# A helical minibinder on a bacterial nucleotidyl transferase domain

The surface covered by the binder belongs to a bacterial polymerase nucleotidyl transferase domain-containing protein. It comprises a hydrophobic helix face, neighboring strands that expose acidic side chains, and a loop running into a short, tyrosine-bearing helix. Every structure and binding outcome described here is computed, and none is measured.

Target sequence: MNKLISQHQAKIVDTAKKLDIIYLALFGSYARGEETKNSDVDLLVEFDGSKRKSLFDLMEAEEQLGRLLGRKVDLVSRSGISRYIKPYIMDDIKVIYAQNT

Starting binder, 90 residues: SEEEKKKLKKLLREVIEAVKKGELDPVDVHAALFKAIKEFGISDEKIKDFKMDFYEVYFEVADELPYNPEAEKKYVREFVKIVEKLIKEL

Modelled complex:
């Protein structure tokens, strides 16, 4: 797991729970260890399916996680990763938090 | 390359069909799509234009989603139009 994530993992999990996030994973340059100082933190997210999430909900989550990490965060919805898109953007996925029920 | 353009056009058409069928919500797919388009070597300017078009489409109807079926139909129709515009520009 990337050092930025592991150093903040307890706070990330607390924030995710407050935002109704049930799955959060790292991908992209931070997951591969190829990040630069200007790299965005790419996170794969799933919210509690009890209600439809808006673009505003995604933007709020990006802002809160970004403040916590001190980096620009890009959230990608897990439900938006169709079988058609996955081959072009996903190689290394490292789970930060997944809610067990 | 010409091969990559064909692959991207196929991806974009499959996304259009999935959205029309109600299998994908544009809110759920938009960020993944932006990332995928970048991997095909599309210019940052074209990606920015597509992002701006999506935000315009979404925010025009945002207050009525999901409460108004006509707003939902408009949302899907306008999203399909901006993806088709991108296909034409490839």
């Amino acid at each position: 797991m990337n050092k930025l994530i592991s150093q903040h993992q307890a706070k990330i999990v607390d924030t995710a729970k407050k935002l109704d996030i049930i799955y959060l994973a790292l991908f992209g340059s931070y997951a591969r260890g190829e990040e630069t100082k200007n790299s965005d933190v790419d996170l794969l997210v799933e919210f509690d399916g009890s209600k439809r999430k808006s673009l505003f909900d995604l933007m709020e989550a990006e802002e809160q996680l970004g403040r916590l990490l001190g980096r620009k965060v890009d959230l990608v919805s897990r439900s938006g990763i169709s079988r058609y898109i996955k081959p072009y953007i996903m190689d290394d996925i490292k789970v930060i938090y997944a809610q067990n029920t | 390359s010409e091969e990559e353009k064909k692959k991207l056009k196929k991806l974009l058409r499959e996304v259009i069909e999935a959205v029309k069928k109600g299998e994908l919500d544009p809110v759920d797919v938009h960020a993944a799509l932006f990332k995928a388009i970048k991997e095909f070597g599309i210019s940052d300017e074209k990606i920015k234009d597509f992002k701006m078009d999506f935000y315009e489409v979404y925010f025009e109807v945002a207050d009525e989603l999901p409460y108004n079926p006509e707003a939902e139909k408009k949302y899907v129709r306008e999203f399909v139009k901006i993806v088709e515009k991108l296909i034409k520009e490839l």

Initially, binder helix 1 lies against target Y84, I85 and Y88. Helix 2 crosses target V76 and pairs its K35 with target D42 and D74, while helix 3 gathers aromatic rings around target L55 and F56. Each trial makes substitutions in the parent, the best binder so far, and is judged against it.

## Trial 1: E4L+E14D

E4L+E14D improves predicted binding and becomes the parent. Both positions lie in helix 1. Position 4 has no lasting target contact in either form, and the shorter D14 rests against target Y84 as glutamate did. Binder F59 gains contact with target M59, but neither substitution can be credited alone.

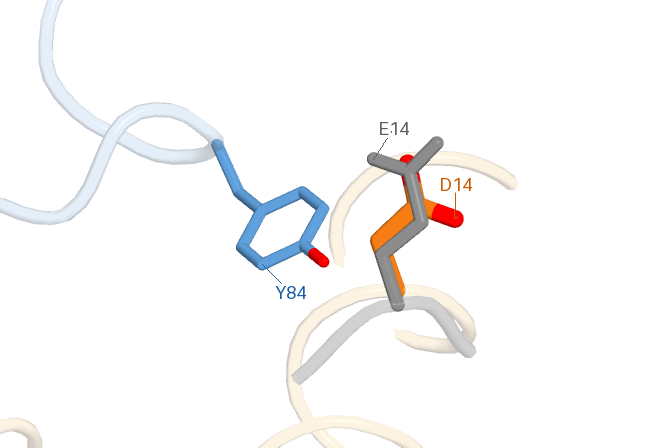
E14D beside target Y84, with the old side chain gray, the new one orange and target residues blue. In every panel, a dashed line is a polar contact in that particular model; the text follows the consensus of the predictions, so the two can differ.

## Trial 2: D28Y+E39W+Y58Q

Next to the parent, D28Y+E39W+Y58Q is predicted to bind far worse, and no reliable complex emerges. In helix 2, large rings replace acids that only graze the target. In helix 3, Y58 had covered target L55 and F56 and hydrogen-bonded to the L55 backbone. Either crowding or the loss of that ring could be responsible.

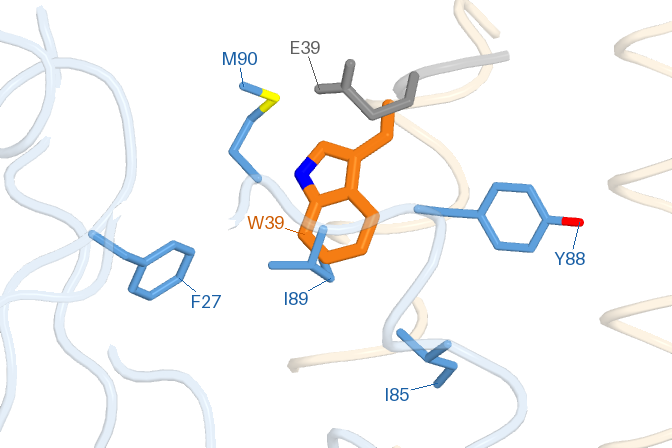
E39W overlaid on the parent's pose, near target F27, I85, Y88 and I89.

## Trial 3: A31G

In a word, the prediction for A31G is neutral, and the parent stays. The A31 methyl group in helix 2 sits against target V76, which glycine hardly reaches. This small contact appears dispensable.

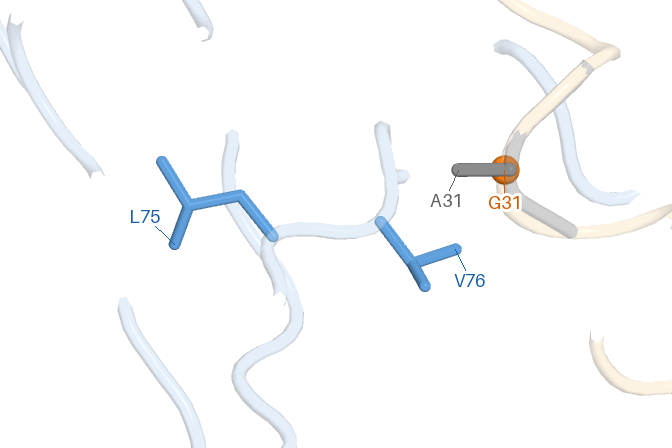
A31G beside target L75 and V76.

## Trial 4: A18L+H30T+F40H

The A18L+H30T+F40H variant should bind far less tightly than the parent, and its placement on the target is uncertain. Binder A18 had brushed target Y84, H30 had brushed target L55 and L58, and F40 had leaned on target Y88. Polar histidine may suit that last contact poorly, though the three effects cannot be separated.

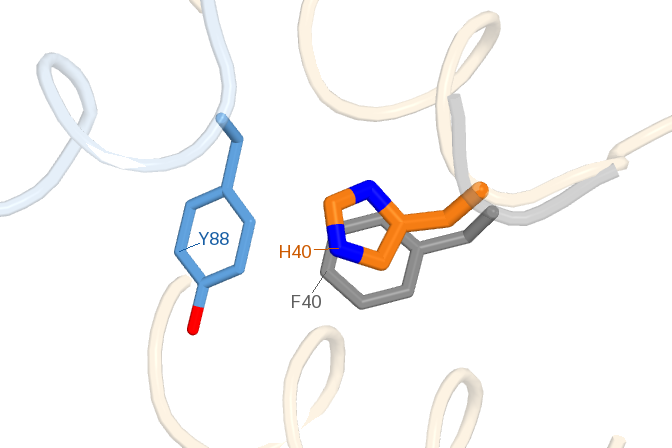
F40H overlaid on the parent's pose, beside target Y88.

## Trial 5: V15I+F54V

The modeled complex suggests that V15I+F54V loosens binding. In helix 1, I15 keeps target I85 and also reaches Y84. In helix 3, however, V54 loses the contact phenylalanine made with target L55, and binder Y58 and F59 each lose a contact too. A thinner aromatic cluster plausibly outweighs the gain.

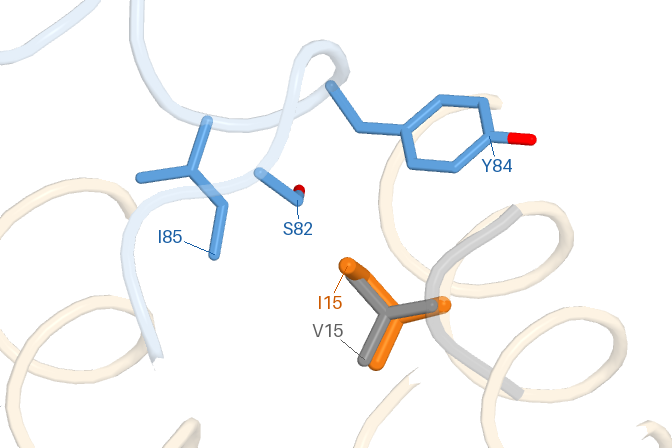
V15I near target S82, Y84 and I85.

## Trial 6: K35A+E39K+F40L

K35A+E39K+F40L is expected to weaken the complex. Alanine gives up the K35 salt bridges to target D42 and D74 and touches target F27 instead. Binder K39 and K51 form new bridges to target D92 and D74, respectively, and L40 still meets target Y88. These seem insufficient replacements for one lysine serving two acids, although the lost F40 ring may also matter.

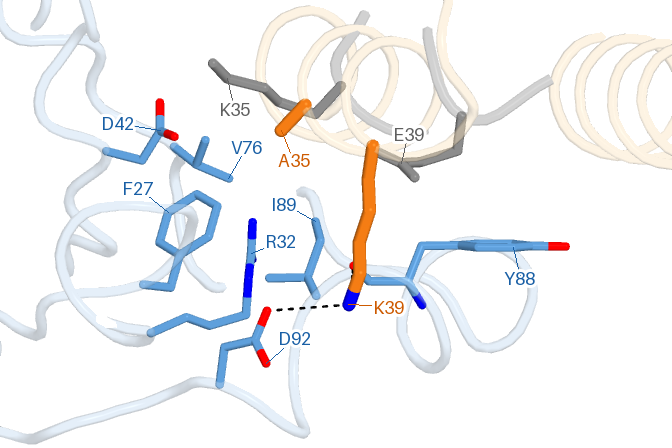
K35A and E39K, with target residues including F27, D42, Y88 and D92.

## Trial 7: D14G+F40Y

D14G+F40Y weakens predicted binding. Glycine nearly abandons target Y84, while Y40 preserves the contact with target Y88. Binder V15, L24 and Y58 also lose contacts. Glycine may destabilize helix 1, but the added hydroxyl at position 40 cannot be excluded as a cause.

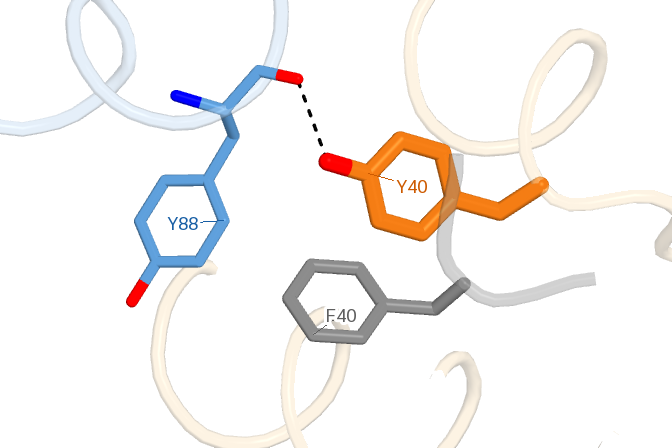
F40Y beside target Y88.

## Trial 8: Y55F

Compared with the parent, the Y55F variant binds worse in the model. Both rings, on helix 3, lie against target L55. Binder F59 loses contact with that leucine as H30 gains it. Only a hydroxyl is removed, so this group appears useful, although the contacts do not reveal why.

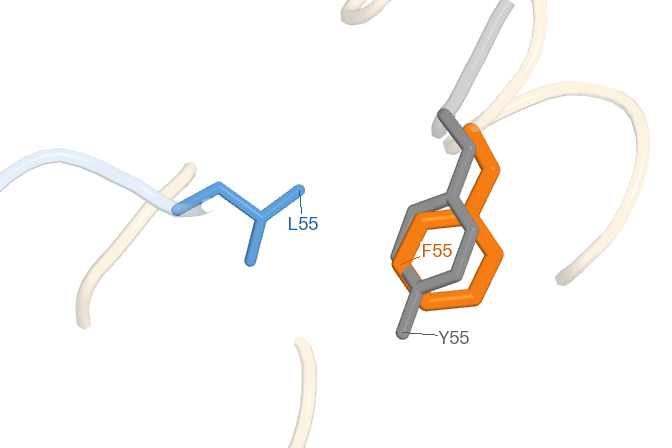
Y55F beside target L55.

## Trial 9: L11H+V27I+Y58K

For L11H+V27I+Y58K, the computed verdict is far worse, with no dependable binding pose. Binder L11 had nestled among target Y84, I85 and Y88, while Y58 covered target L55 and F56. Putting polar side chains at both hydrophobic sites is a likely cause. V27I enlarges a residue that only skims target L55 and its neighbors.

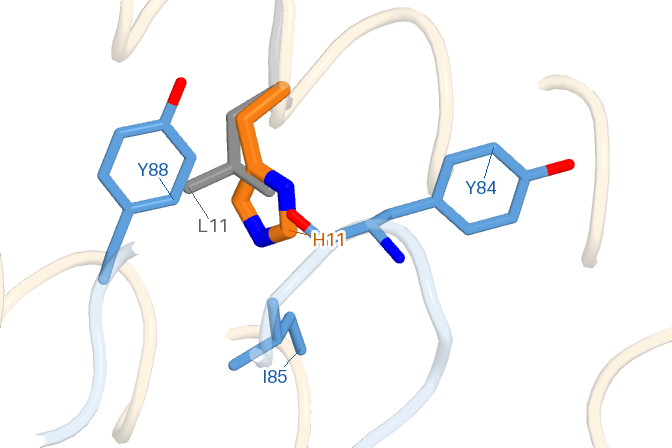
L11H overlaid on the parent's pose, near target Y84, I85 and Y88.

## Trial 10: L24D+H30Q+F34L

The L24D+H30Q+F34L variant should bind more tightly, and it becomes the parent. In the loop before helix 2, D24 keeps the contact with target S82 and adds a hydrogen bond that leucine cannot make. Q30 only brushes target L55, and position 34 still lacks a stable contact. At target R52, binder P66 gains a contact while E72 loses its salt bridge. The new hydrogen bond may help, but its contribution is not isolated.

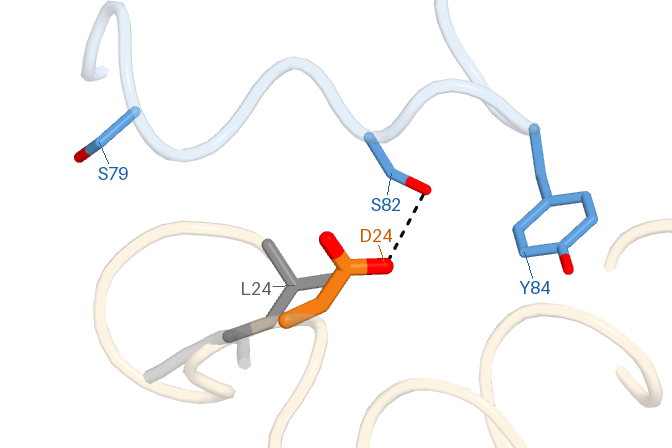
L24D near target S79, S82 and Y84.

## Trial 11: K51I

Modeling suggests that K51I greatly loosens binding. Lysine in helix 3 lightly touches target D74, whereas isoleucine makes no persistent contact, and binder P66 leaves target R52. The penalty is large for so faint a contact, perhaps because a positive charge attracts the acidic patch even without close pairing.

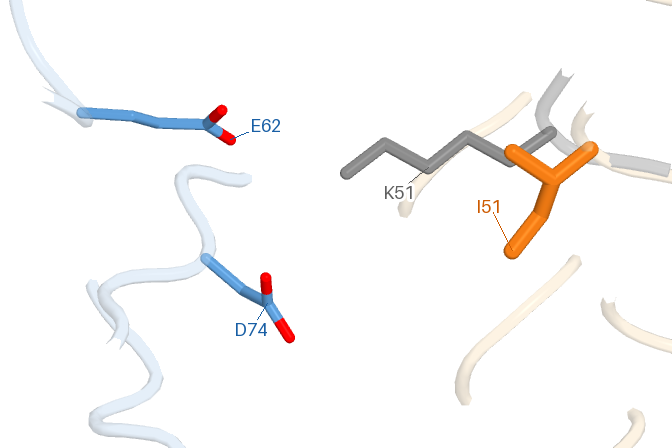
K51I near target E62 and D74.

## Trial 12: A32M+L33M+K35R

A32M+L33M+K35R is expected to weaken the complex greatly. M32 reaches target V76, I81 and I89 as well as I85, but M33 retreats from I85. Where K35 bridged target D40, D42 and D74, arginine bridges only D42 and approaches the like charge of target R32. Binder D28 and A31 lose their holds on target S79 and V76, respectively, suggesting that the added bulk displaces helix 2.

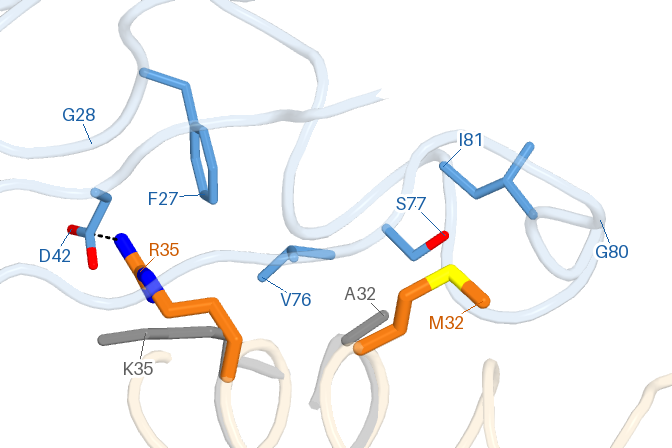
K35R and A32M, with target residues including F27, D42, V76 and I81.

## Trial 13: D24Y+K51N

D24Y+K51N sharply weakens predicted binding. Y24 stays against target S82 but now hydrogen-bonds to the target R83 backbone instead. N51, like isoleucine before it, loses touch with target D74. Both replacements of K51 remove its charge, which offers a shared explanation, though tyrosine may contribute here.

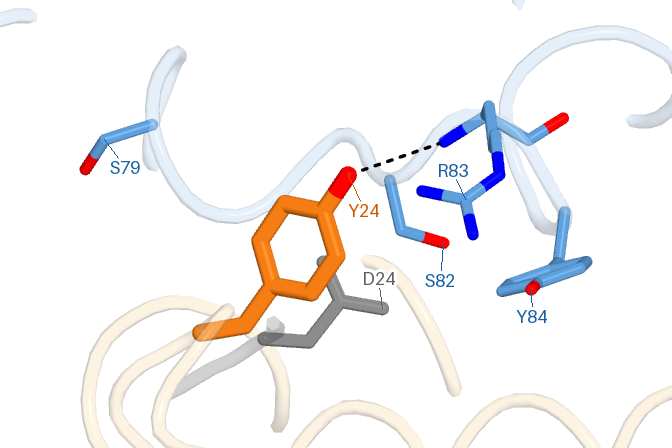
D24Y near target S79, S82, R83 and Y84.

## Trial 14: K7R+E23Q+V29I

Beside the parent, K7R+E23Q+V29I is predicted to bind worse. Position 7 still only grazes target Y88, while neutral Q23 forfeits the loop's salt bridge to target R83. The larger I29 presses on target G80, and binder D24 and D28 lose their hydrogen bonds to target S82 and S79. Lost charge and added bulk could both unsettle this polar edge.

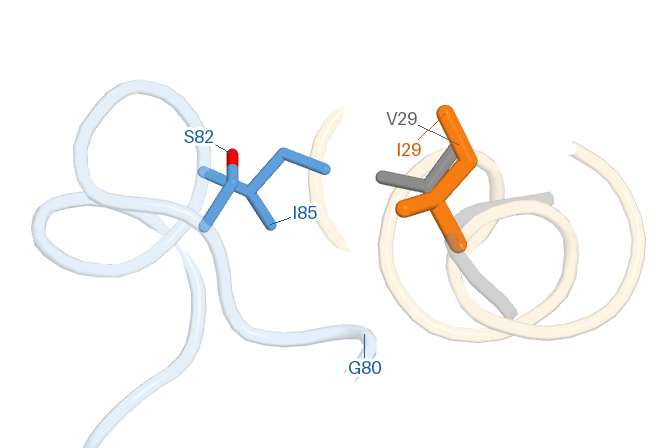
V29I near target G80, S82 and I85.

## Trial 15: V29P+Y58H

The prediction for V29P+Y58H comes down to far worse, with no credible docking. Proline may distort helix 2 where valine skimmed target G80, S82 and I85. Histidine is shorter and more polar than Y58, so it probably cannot reproduce that residue's hold on target L55 and F56.

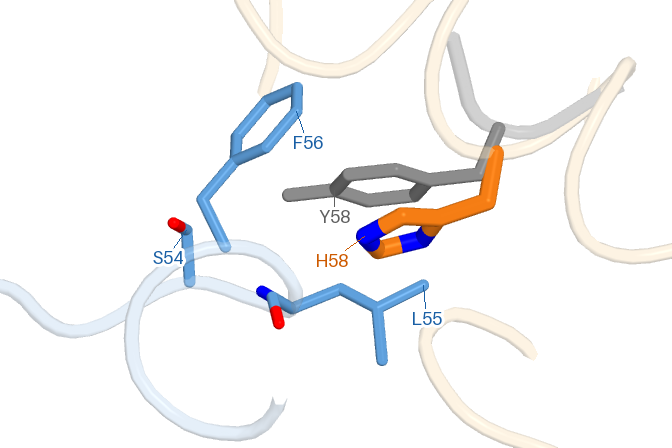
Y58H overlaid on the parent's pose, near target S54, L55 and F56.

## Trial 16: V15P+F59V

The V15P+F59V variant should bind much less tightly than the parent, and no trustworthy pose results. Proline removes a backbone hydrogen-bond donor within helix 1, where V15 met target I85. Valine removes the helix 3 ring that lay against target F56 and M59. Either could be damaging.

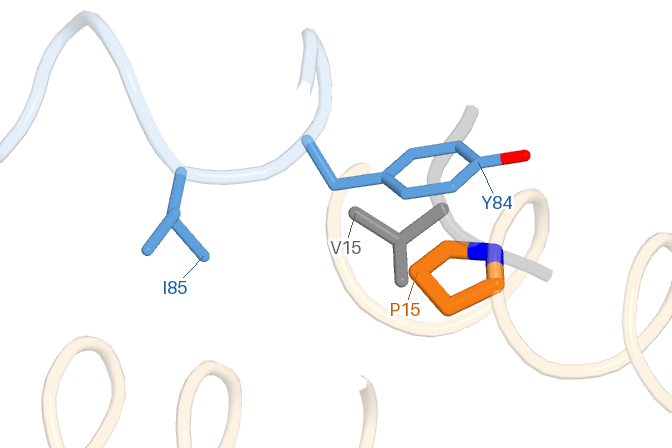
V15P near target Y84 and I85.

## Trial 17: A31F+A32F

The model suggests that A31F+A32F severely loosens binding, leaving the binder without a well-defined position. These helix 2 alanines face target V76 and I85 at close range. There is probably no room for two phenyl rings, however hydrophobic the surface.

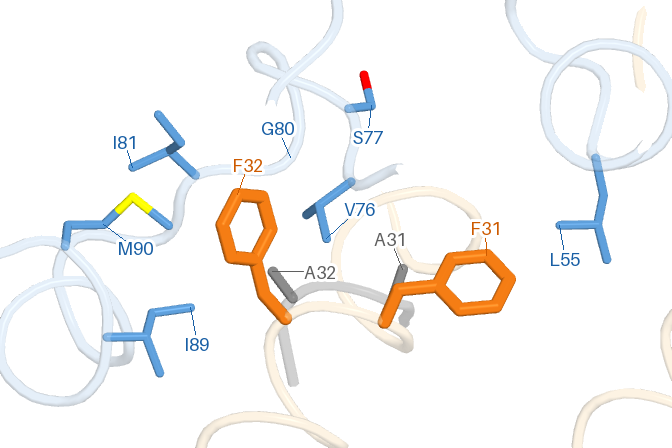
A31F and A32F, with target residues including L55, V76, I81 and I89.

## Trial 18: F50I

F50I is expected to strengthen the complex and is carried forward. Neither side chain at this helix 3 position has a lasting target contact, and binder D24 even loses its hydrogen bond to target S82. The contacts do not explain the gain, which might arise from packing within the binder.

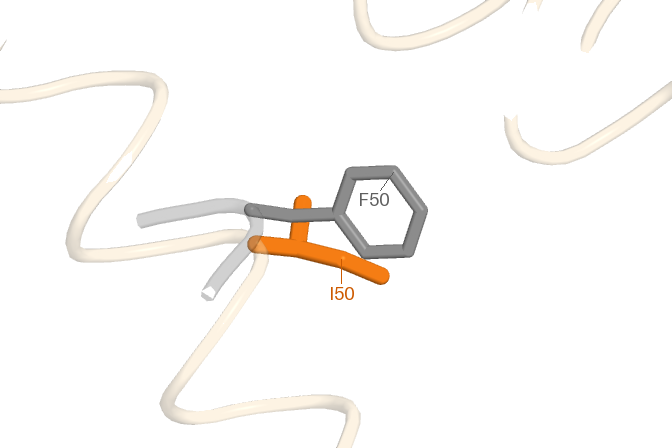
F50I, with no target residue near enough to be drawn.

## The resulting binder

The best design carries E4L+E14D+L24D+H30Q+F34L+F50I. It is predicted to bind far better than the starting binder, with a confidently modeled interface.

Final sequence: SEELKKKLKKLLRDVIEAVKKGEDDPVDVQAALLKAIKEFGISDEKIKDIKMDFYEVYFEVADELPYNPEAEKKYVREFVKIVEKLIKEL

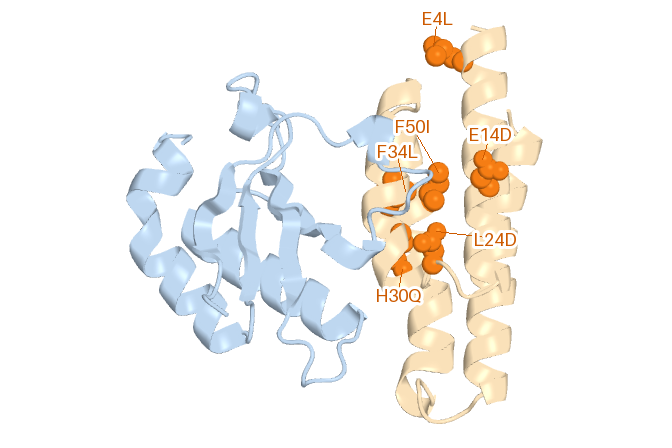
The final complex, with the target pale blue, the binder pale orange and side chains that differ from the start as orange spheres.

## What this target wants

The predictions favor hydrophobic cover on two patches. Binder L11, V15, L33 and F40 meet the target patch of Y84, I85 and Y88, while aromatic Y55, Y58 and F59 cover target L55, F56 and M59. Tyrosine is preferred to phenylalanine at 55. Every variant replacing Y58 loses its modeled pose, though each also carries other substitutions.

Between these patches, the models favor lysines at binder positions 35 and 51, which both pair with target D74 in the final complex, with K35 also bridging D42. Small side chains suit binder positions 31 and 32. At the polar edge, acidic E23, D24 and D28 face target R83, S82 and S79, respectively.

The predictions argue against removing those lysines, crowding helix 2, placing proline within helices, or making the hydrophobic contacts polar, although much of this evidence comes from combined substitutions. Additional contacts alone do not ensure better predicted binding, and positions away from the target, such as binder position 50, also deserve attention.